Binder mutations at a methionine patch of PCu(A)C

A methionine on a target strand sits in the middle of this site, with more methionines beside it and an arginine-bearing loop to one side. The target is the copper chaperone PCu(A)C from Acetobacteraceae. All structures and outcomes here are computed, and none has been checked by experiment.

The target sequence is: MKRRVLLATAALTLAGRGNAQPSSMLVAERAWSRPALARIGTAVTYLTLRNDGSAPVRVVGGSTDIAETVEIHESVVDNNVARMRPRPEGVAVPSGGSVRFQPNGLHLMLMKPRADLRAGQIFTITLRLDNGATLDVPVTVAAREPAAGHDGMHH

The starting minibinder, 64 residues long, is: QEFVFDPDTGTYTLRFAFDSQGKDYEFVFIFDRDGRLLGARNVTEDEDISADDAEELYREFFEP

Predicted structure:
Amino acid sequence: MKRRVLLATAALTLAGRGNAQPSSMLVAERAWSRPALARIGTAVTYLTLRNDGSAPVRVVGGSTDIAETVEIHESVVDNNVARMRPRPEGVAVPSGGSVRFQPNGLHLMLMKPRADLRAGQIFTITLRLDNGATLDVPVTVAAREPAAGHDGMHH
Amino acid sequence: QEFVFDPDTGTYTLRFAFDSQGKDYEFVFIFDRDGRLLGARNVTEDEDISADDAEELYREFFEP
């Protein structure tokens, strides 16, 4: 009588050290905000989101310590009014694709900043994803978008 | 988006609006004939906005 010795030595190597997380597949690039005065009551952040993962991901919101709320907005023209409307459905980033937030398009609207945003300042926006993960995005306050892949801050 | 001439004031205006948490915010930027920003009006709050603050608001949303 032959017994297979498929030992329970596999008794739980399942305590996995793998840290493959959904948020590690979405990358934020060139995140920036223009300088802004807190008394105006708004500020905007732009960025590019790149999805290196095999499944689509949706950004559904965000938060930051430097403002009361973060909303995803899009610019439209409606009856000759430049209007920025919330996108409560969020923004989908296709697998292998990217989405650019830019002036006259998609942006993150920061409502009621707690202080002025000054050139050279860096702050964090935490994005919320539909898969339950978050993505921390460092944002540079600058007069215009940082160059792609640039490291000019080393200057 | 196109500027609108206001014959009552002799100025050109640009309307800008956004909605946040169910509240609508509306502004009108006011320019002279040379394209200089004179100020803005917060239509929602019925308040004038100084030229300096209007410039900051305009730059936040419209300058490339």

The binder's second strand pairs with the target backbone at Ala82 and at that central methionine, Met84. Its helix lies across target Leu37, Ile40 and Val44, and its tail reaches target Arg34. Each step makes one mutation in the running best, which at first is the starting design.

We begin with Q21E, in the loop after the second strand, where the backbone of binder Gln21 hydrogen-bonds to target Glu71. With glutamate introduced, the predicted verdict is impaired binding. The variant has no reliable pose from which to read contacts, but a new negative charge so near Glu71 could well be repelled.

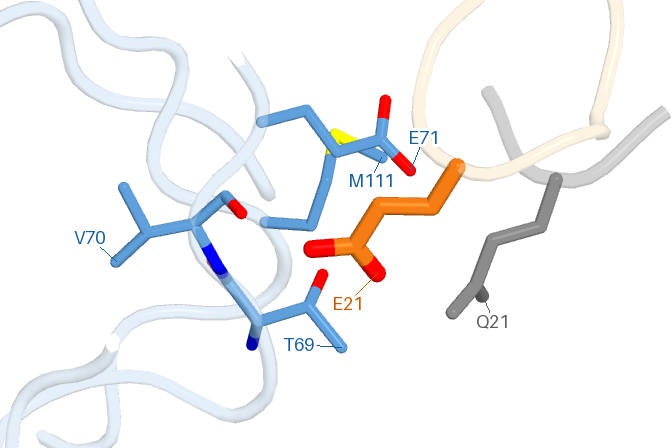
Q21E is overlaid on the earlier pose near target Thr69, Glu71 and Met111, with the old side chain gray, the new one orange and target residues blue. Each close-up shows one of several predicted models, with close polar atoms joined by dashes; only those that persist from model to model count as bonds in the text.

F16M changes a second-strand residue whose ring rests against target Ala82 and Met84. Here the mutation keeps modelled binding about steady, and it is not carried forward. Methionine retains the Met84 contact but gives up Ala82, and a salt bridge from binder Asp24 to target Arg83 also disappears. A flexible nonpolar chain can apparently stand in for the ring.

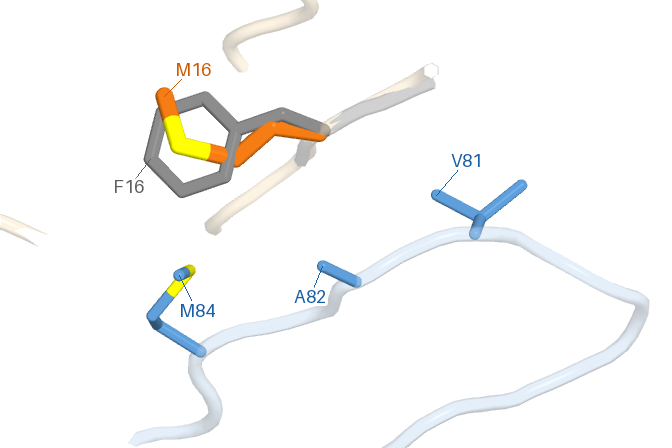
F16M is shown beside target Val81, Ala82 and Met84.

F16I replaces the same ring, against target Ala82 and Met84, with isoleucine. In that event, affinity is expected to decrease. No dependable bound arrangement emerges. Since methionine is tolerated, the likely trouble is shape: isoleucine branches close to the backbone and may not reach Met84 as the longer side chains do.

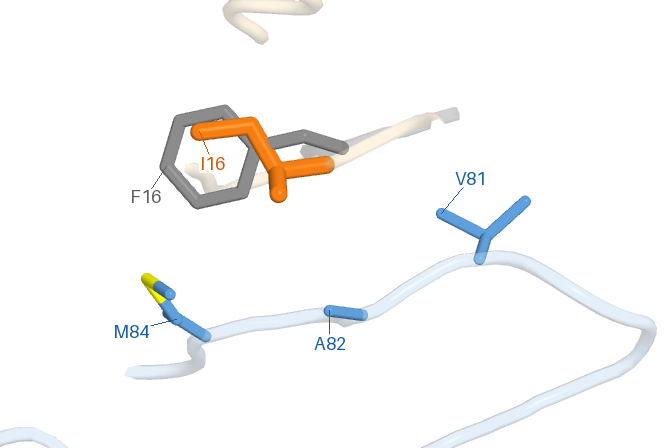
F16I is shown beside target Val81, Ala82 and Met84.

Farther along the strand comes F18K. Binder Phe18 nestles among target Thr42, Met84, Met109 and Met111. Versus the running best, the lysine variant is predicted to be the weaker binder. Its placement is uncertain, presumably because a charged amine finds little among these methionines to repay the loss of its water.

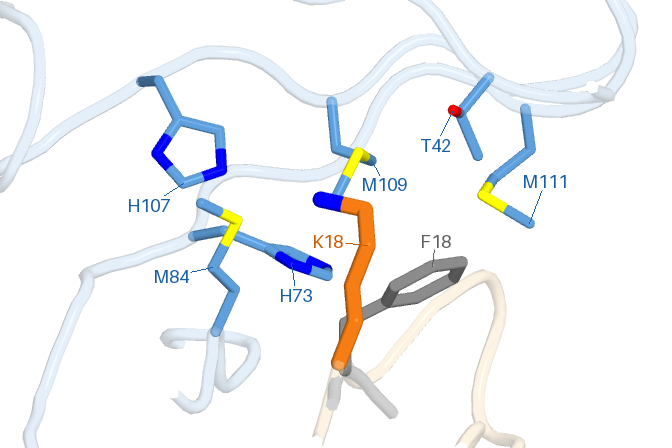
F18K is overlaid on the earlier pose among target Thr42, Met84, Met109 and Met111.

F18V puts a small nonpolar side chain where the ring meets that same methionine cluster. According to the prediction, this variant binds worse than the running best. Again the pose is unresolved. Being hydrophobic seems insufficient here, and valine probably leaves much of the ring's space empty.

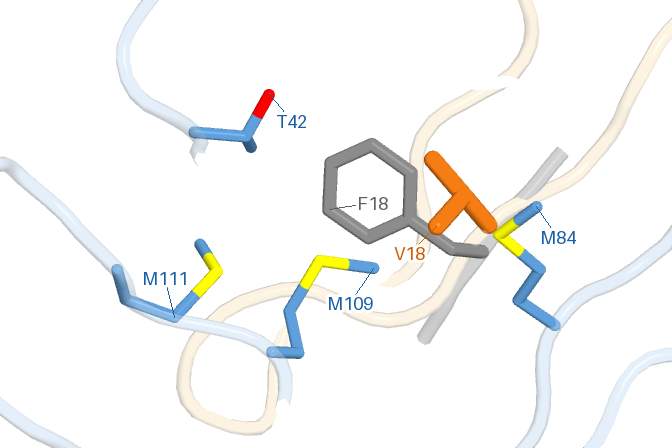
F18V is overlaid on the earlier pose among target Thr42, Met84, Met109 and Met111.

On the helix, L57K replaces a leucine that leans on target Ile40. If lysine is introduced, the computed verdict is impairment. The binder takes up no well-defined position. The simplest reading is that the leucine and isoleucine shield each other from water, a job poorly suited to a charged residue.

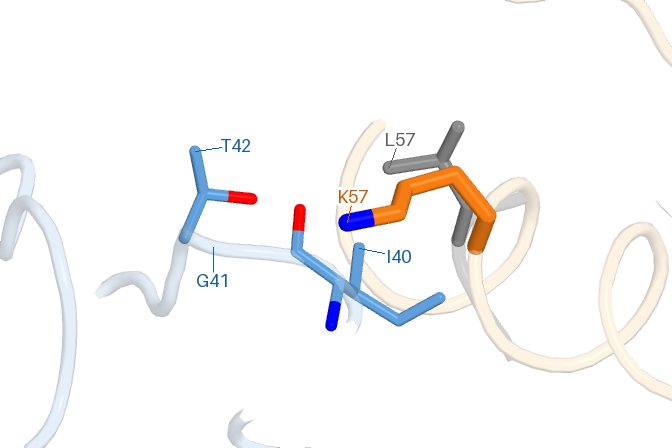
L57K is overlaid on the earlier pose near target Ile40, Gly41 and Thr42.

E63D shortens an acidic residue in the binder's tail whose backbone hydrogen-bonds to target Arg34. Here the change leaves predicted binding roughly level, so the starting design remains the running best. Aspartate keeps that bond, as one would expect of a main-chain interaction. Binder Pro64 loses its own bond to Arg34 and binder Asp24 its salt bridge, at no evident cost.

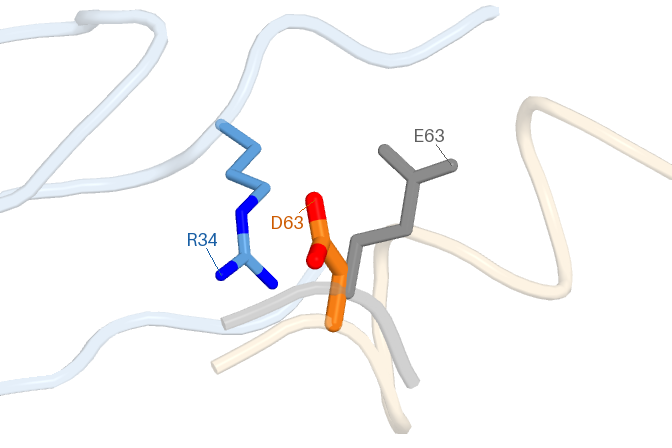
E63D is shown with target Arg34.

Near the amino terminus, E2L replaces a loop glutamate whose backbone hydrogen-bonds to target Asn80. With this mutation, affinity is expected to increase, and the variant becomes the running best. Leu2 trades that bond for contact with target Val77 and Ala82. Binder Gln1 loses its Ala82 contact and its bond to the Asn80 backbone, and the Asp24 salt bridge goes too. The nonpolar contact may help, but so may simply removing the glutamate.

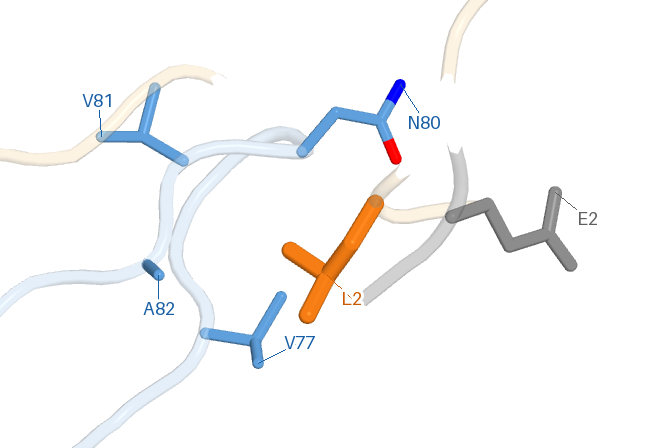
E2L is shown beside target Val77, Asn80, Val81 and Ala82.

With Leu2 in place, F18R again replaces the ring that lies against target Thr42 and the methionines. Versus the running best, the arginine variant is predicted to be a far weaker binder. It cannot be placed with confidence. Arginine has length and a flat end, but its charge probably suits this nonpolar cluster badly.

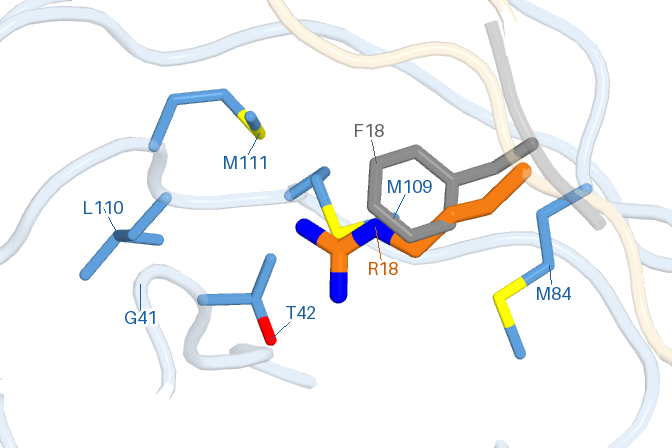
F18R is overlaid on the earlier pose among target Thr42, Met84, Met109 and Met111.

E60Q turns a helix acid into its amide. In the running best, binder Glu60 touches and hydrogen-bonds to target Thr42, and also bonds to the backbone of target Ala43. According to the prediction, the variant binds better, so Gln60 is carried forward with Leu2. Glutamine bonds to both the side chain and backbone of Thr42, while its own backbone bonds to target Tyr46. An amide can donate as well as accept hydrogen bonds, and it is probably cheaper to bury here than a carboxylate.

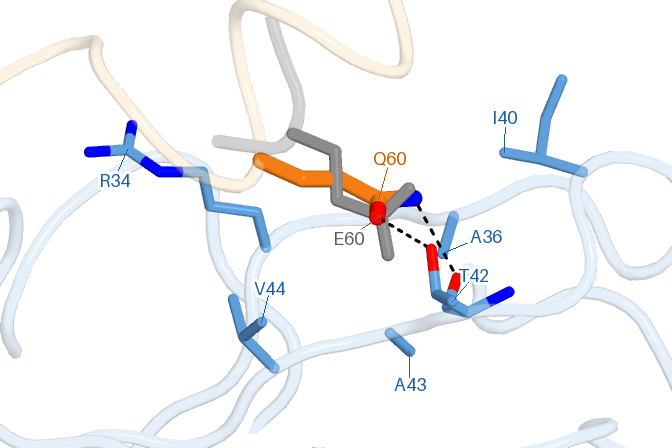
E60Q is shown among target Ala36, Thr42, Ala43 and Val44.

At the end of the helix, F62K replaces a ring that covers target Ala82 and Met84. With lysine introduced, the predicted verdict is severe impairment. Lys62 makes neither contact, keeping to a backbone hydrogen bond with target Arg34, while binder Glu63 and Pro64 lose theirs. Gains elsewhere, including a salt bridge from binder Asp19 to target Arg83, do not compensate. Losing the nonpolar cover is the likely cause, perhaps compounded by the disturbed tail.

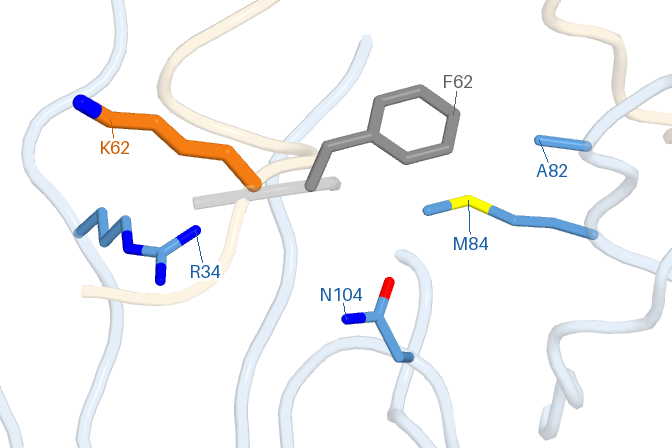
F62K is shown with target Arg34, Ala82, Met84 and Asn104.

Q60W puts tryptophan in place of the glutamine that bonds to target Thr42 and Tyr46. Here the mutation sharply lowers modelled binding. There is no trustworthy pose to inspect, but an indole is plausibly too bulky for a position so close to the target's main chain.

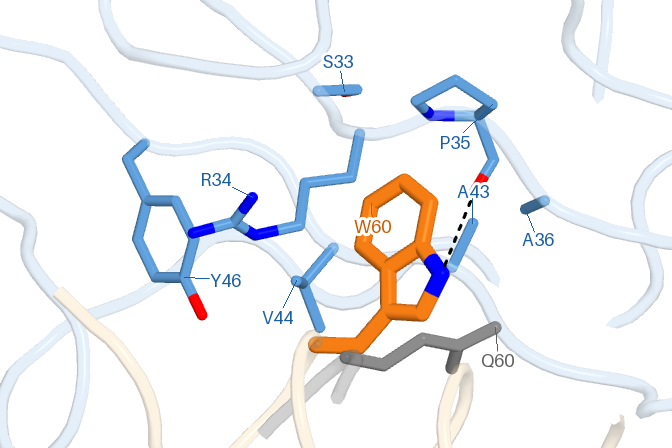
Q60W is shown among target Pro35, Ala36, Val44 and Tyr46.

E56I changes a helix glutamate lying against target Leu37. In this case affinity is expected to increase, and Ile56 joins Leu2 and Gln60 in the running best. Isoleucine meets the same leucine, probably as a better-matched, nonpolar partner. Elsewhere, binder Phe18 reaches target His73, binder Phe27 reaches target Ile40, and binder Asp53 shifts from Ile40 to Leu37, so a wider resettling may contribute. Gln60 loses its bonds to target Thr42, which suggests that those particular bonds are dispensable.

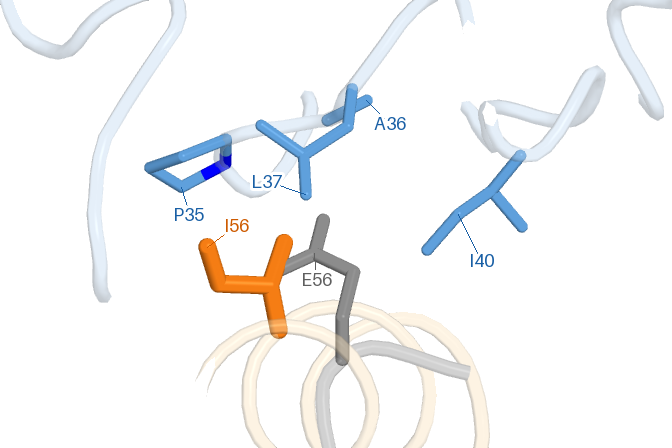
E56I is shown beside target Pro35, Ala36, Leu37 and Ile40.

F62H exchanges the phenyl ring over target Ala82 and Met84 for an imidazole. Versus the running best, this variant is computed to be much the weaker binder. Like lysine, histidine leaves both partners and bonds to target Arg34 through its backbone. The newly gained contacts of binder Phe18 and Phe27 also vanish, although binder Phe16 regains Ala82. A smaller, more polar ring apparently cannot do phenylalanine's job.

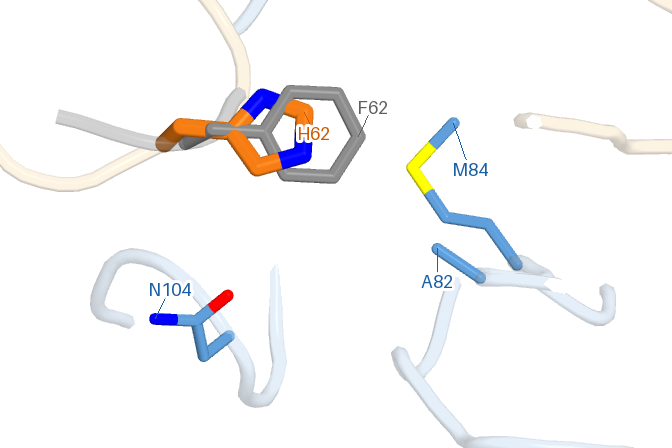
F62H is shown with target Ala82, Met84 and Asn104.

D52E lengthens a helix aspartate that has no lasting contact with the target. According to the prediction, the variant binds much as the running best does, and Asp52 stays. Glutamate finds no steady partner either, as seems natural for a conservative change away from the interface.

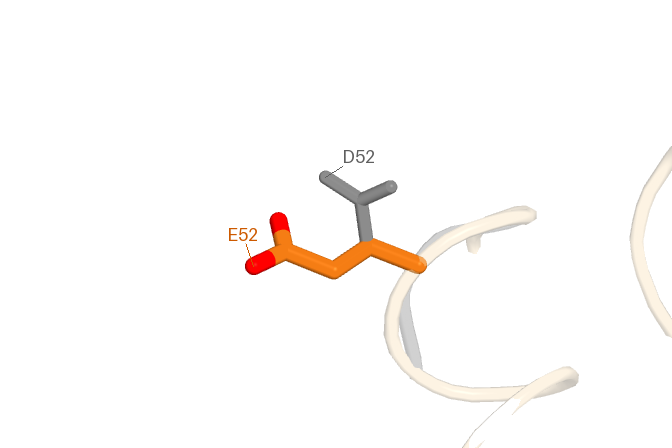
D52E is shown with no target residue near enough to draw.

E63D comes up again in the current background, where binder Glu63 lies against target Arg34 and forms a salt bridge with it as well as the backbone bond. If aspartate is introduced, the predicted verdict is essentially no change, and Glu63 stays. Only the backbone bond survives, so the salt bridge probably adds little, as is common at an interface's rim.

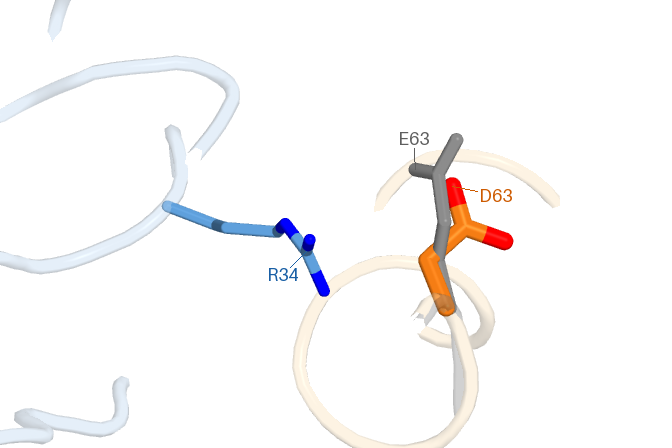
E63D is shown beside target Arg34.

L2D puts an acid where binder Leu2 now touches target Val77, Val81 and Ala82. Here the mutation keeps computed binding about steady, and Leu2 is retained. Aspartate only grazes target Asn80, and binder Gln1 loses its backbone bond to that residue. The leucine's contacts can thus be shed at little cost in this background, and they do not by themselves explain the earlier gain from E2L.

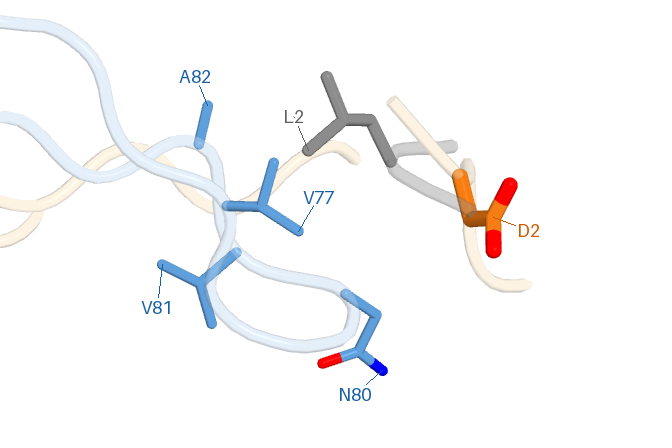
L2D is shown beside target Val77, Asn80, Val81 and Ala82.

R15K alters a second-strand arginine that rests on target Val81 and pairs, backbone to backbone, with target Ala82. With lysine there, affinity is expected to stay about the same, so the running best is unchanged. Both interactions persist, though binder Asp19 slips off target Pro86. Neither interaction appears to need the guanidinium group.

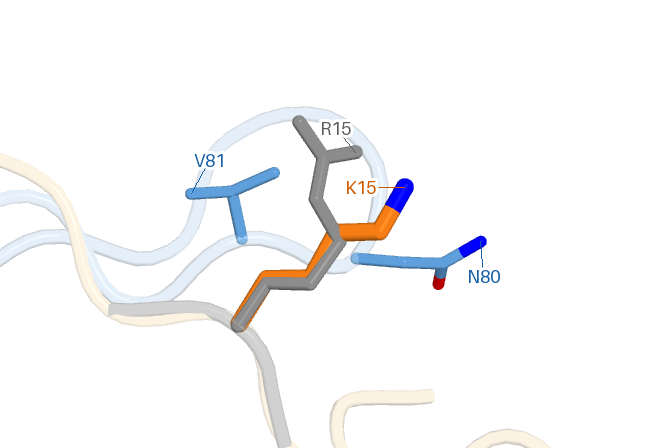
R15K is shown beside target Asn80 and Val81.

The best design overall carries E2L, E56I and E60Q. It is predicted to bind far better than the start, and its interface is modelled with confidence.

Its sequence is: QLFVFDPDTGTYTLRFAFDSQGKDYEFVFIFDRDGRLLGARNVTEDEDISADDAEILYRQFFEP

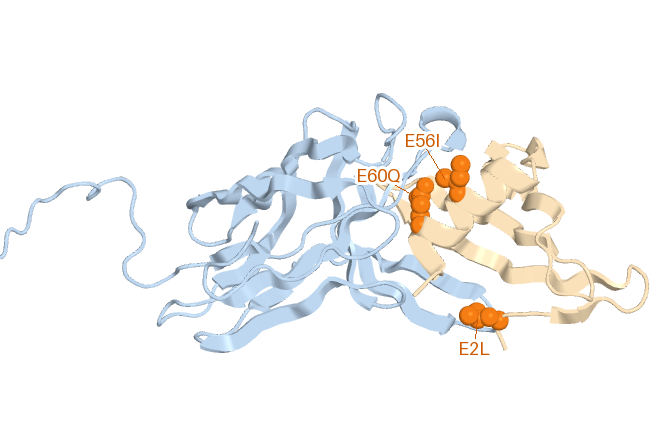
The whole final complex is shown with the target pale blue, the binder pale orange and the side chains that differ from the start as orange spheres.

For this target, the predictions favor a binder strand paired with target Ala82 and Met84, and large nonpolar side chains around the methionines. Phenylalanine is preferred at binder position 18, against target Met84, Met109 and Met111, and at position 62, over target Ala82 and Met84. Position 16 takes phenylalanine or methionine. Binder Phe61 lies on the same patch, though no step tests it. Along the helix, the predictions favor isoleucine at 56 and leucine at 57, facing target Leu37 and Ile40, and a neutral glutamine at 60, close to the target backbone.

The edges are more forgiving. Binder positions 15, 52 and 63 accept conservative swaps, and at position 2 leucine outranks glutamate, although aspartate does about as well as leucine in the final background. What the predictions say to avoid is a positive charge at 18, 57 or 62, a small side chain at 18, a polar ring at 62, isoleucine at 16, tryptophan at 60, and glutamate at 21 beside target Glu71.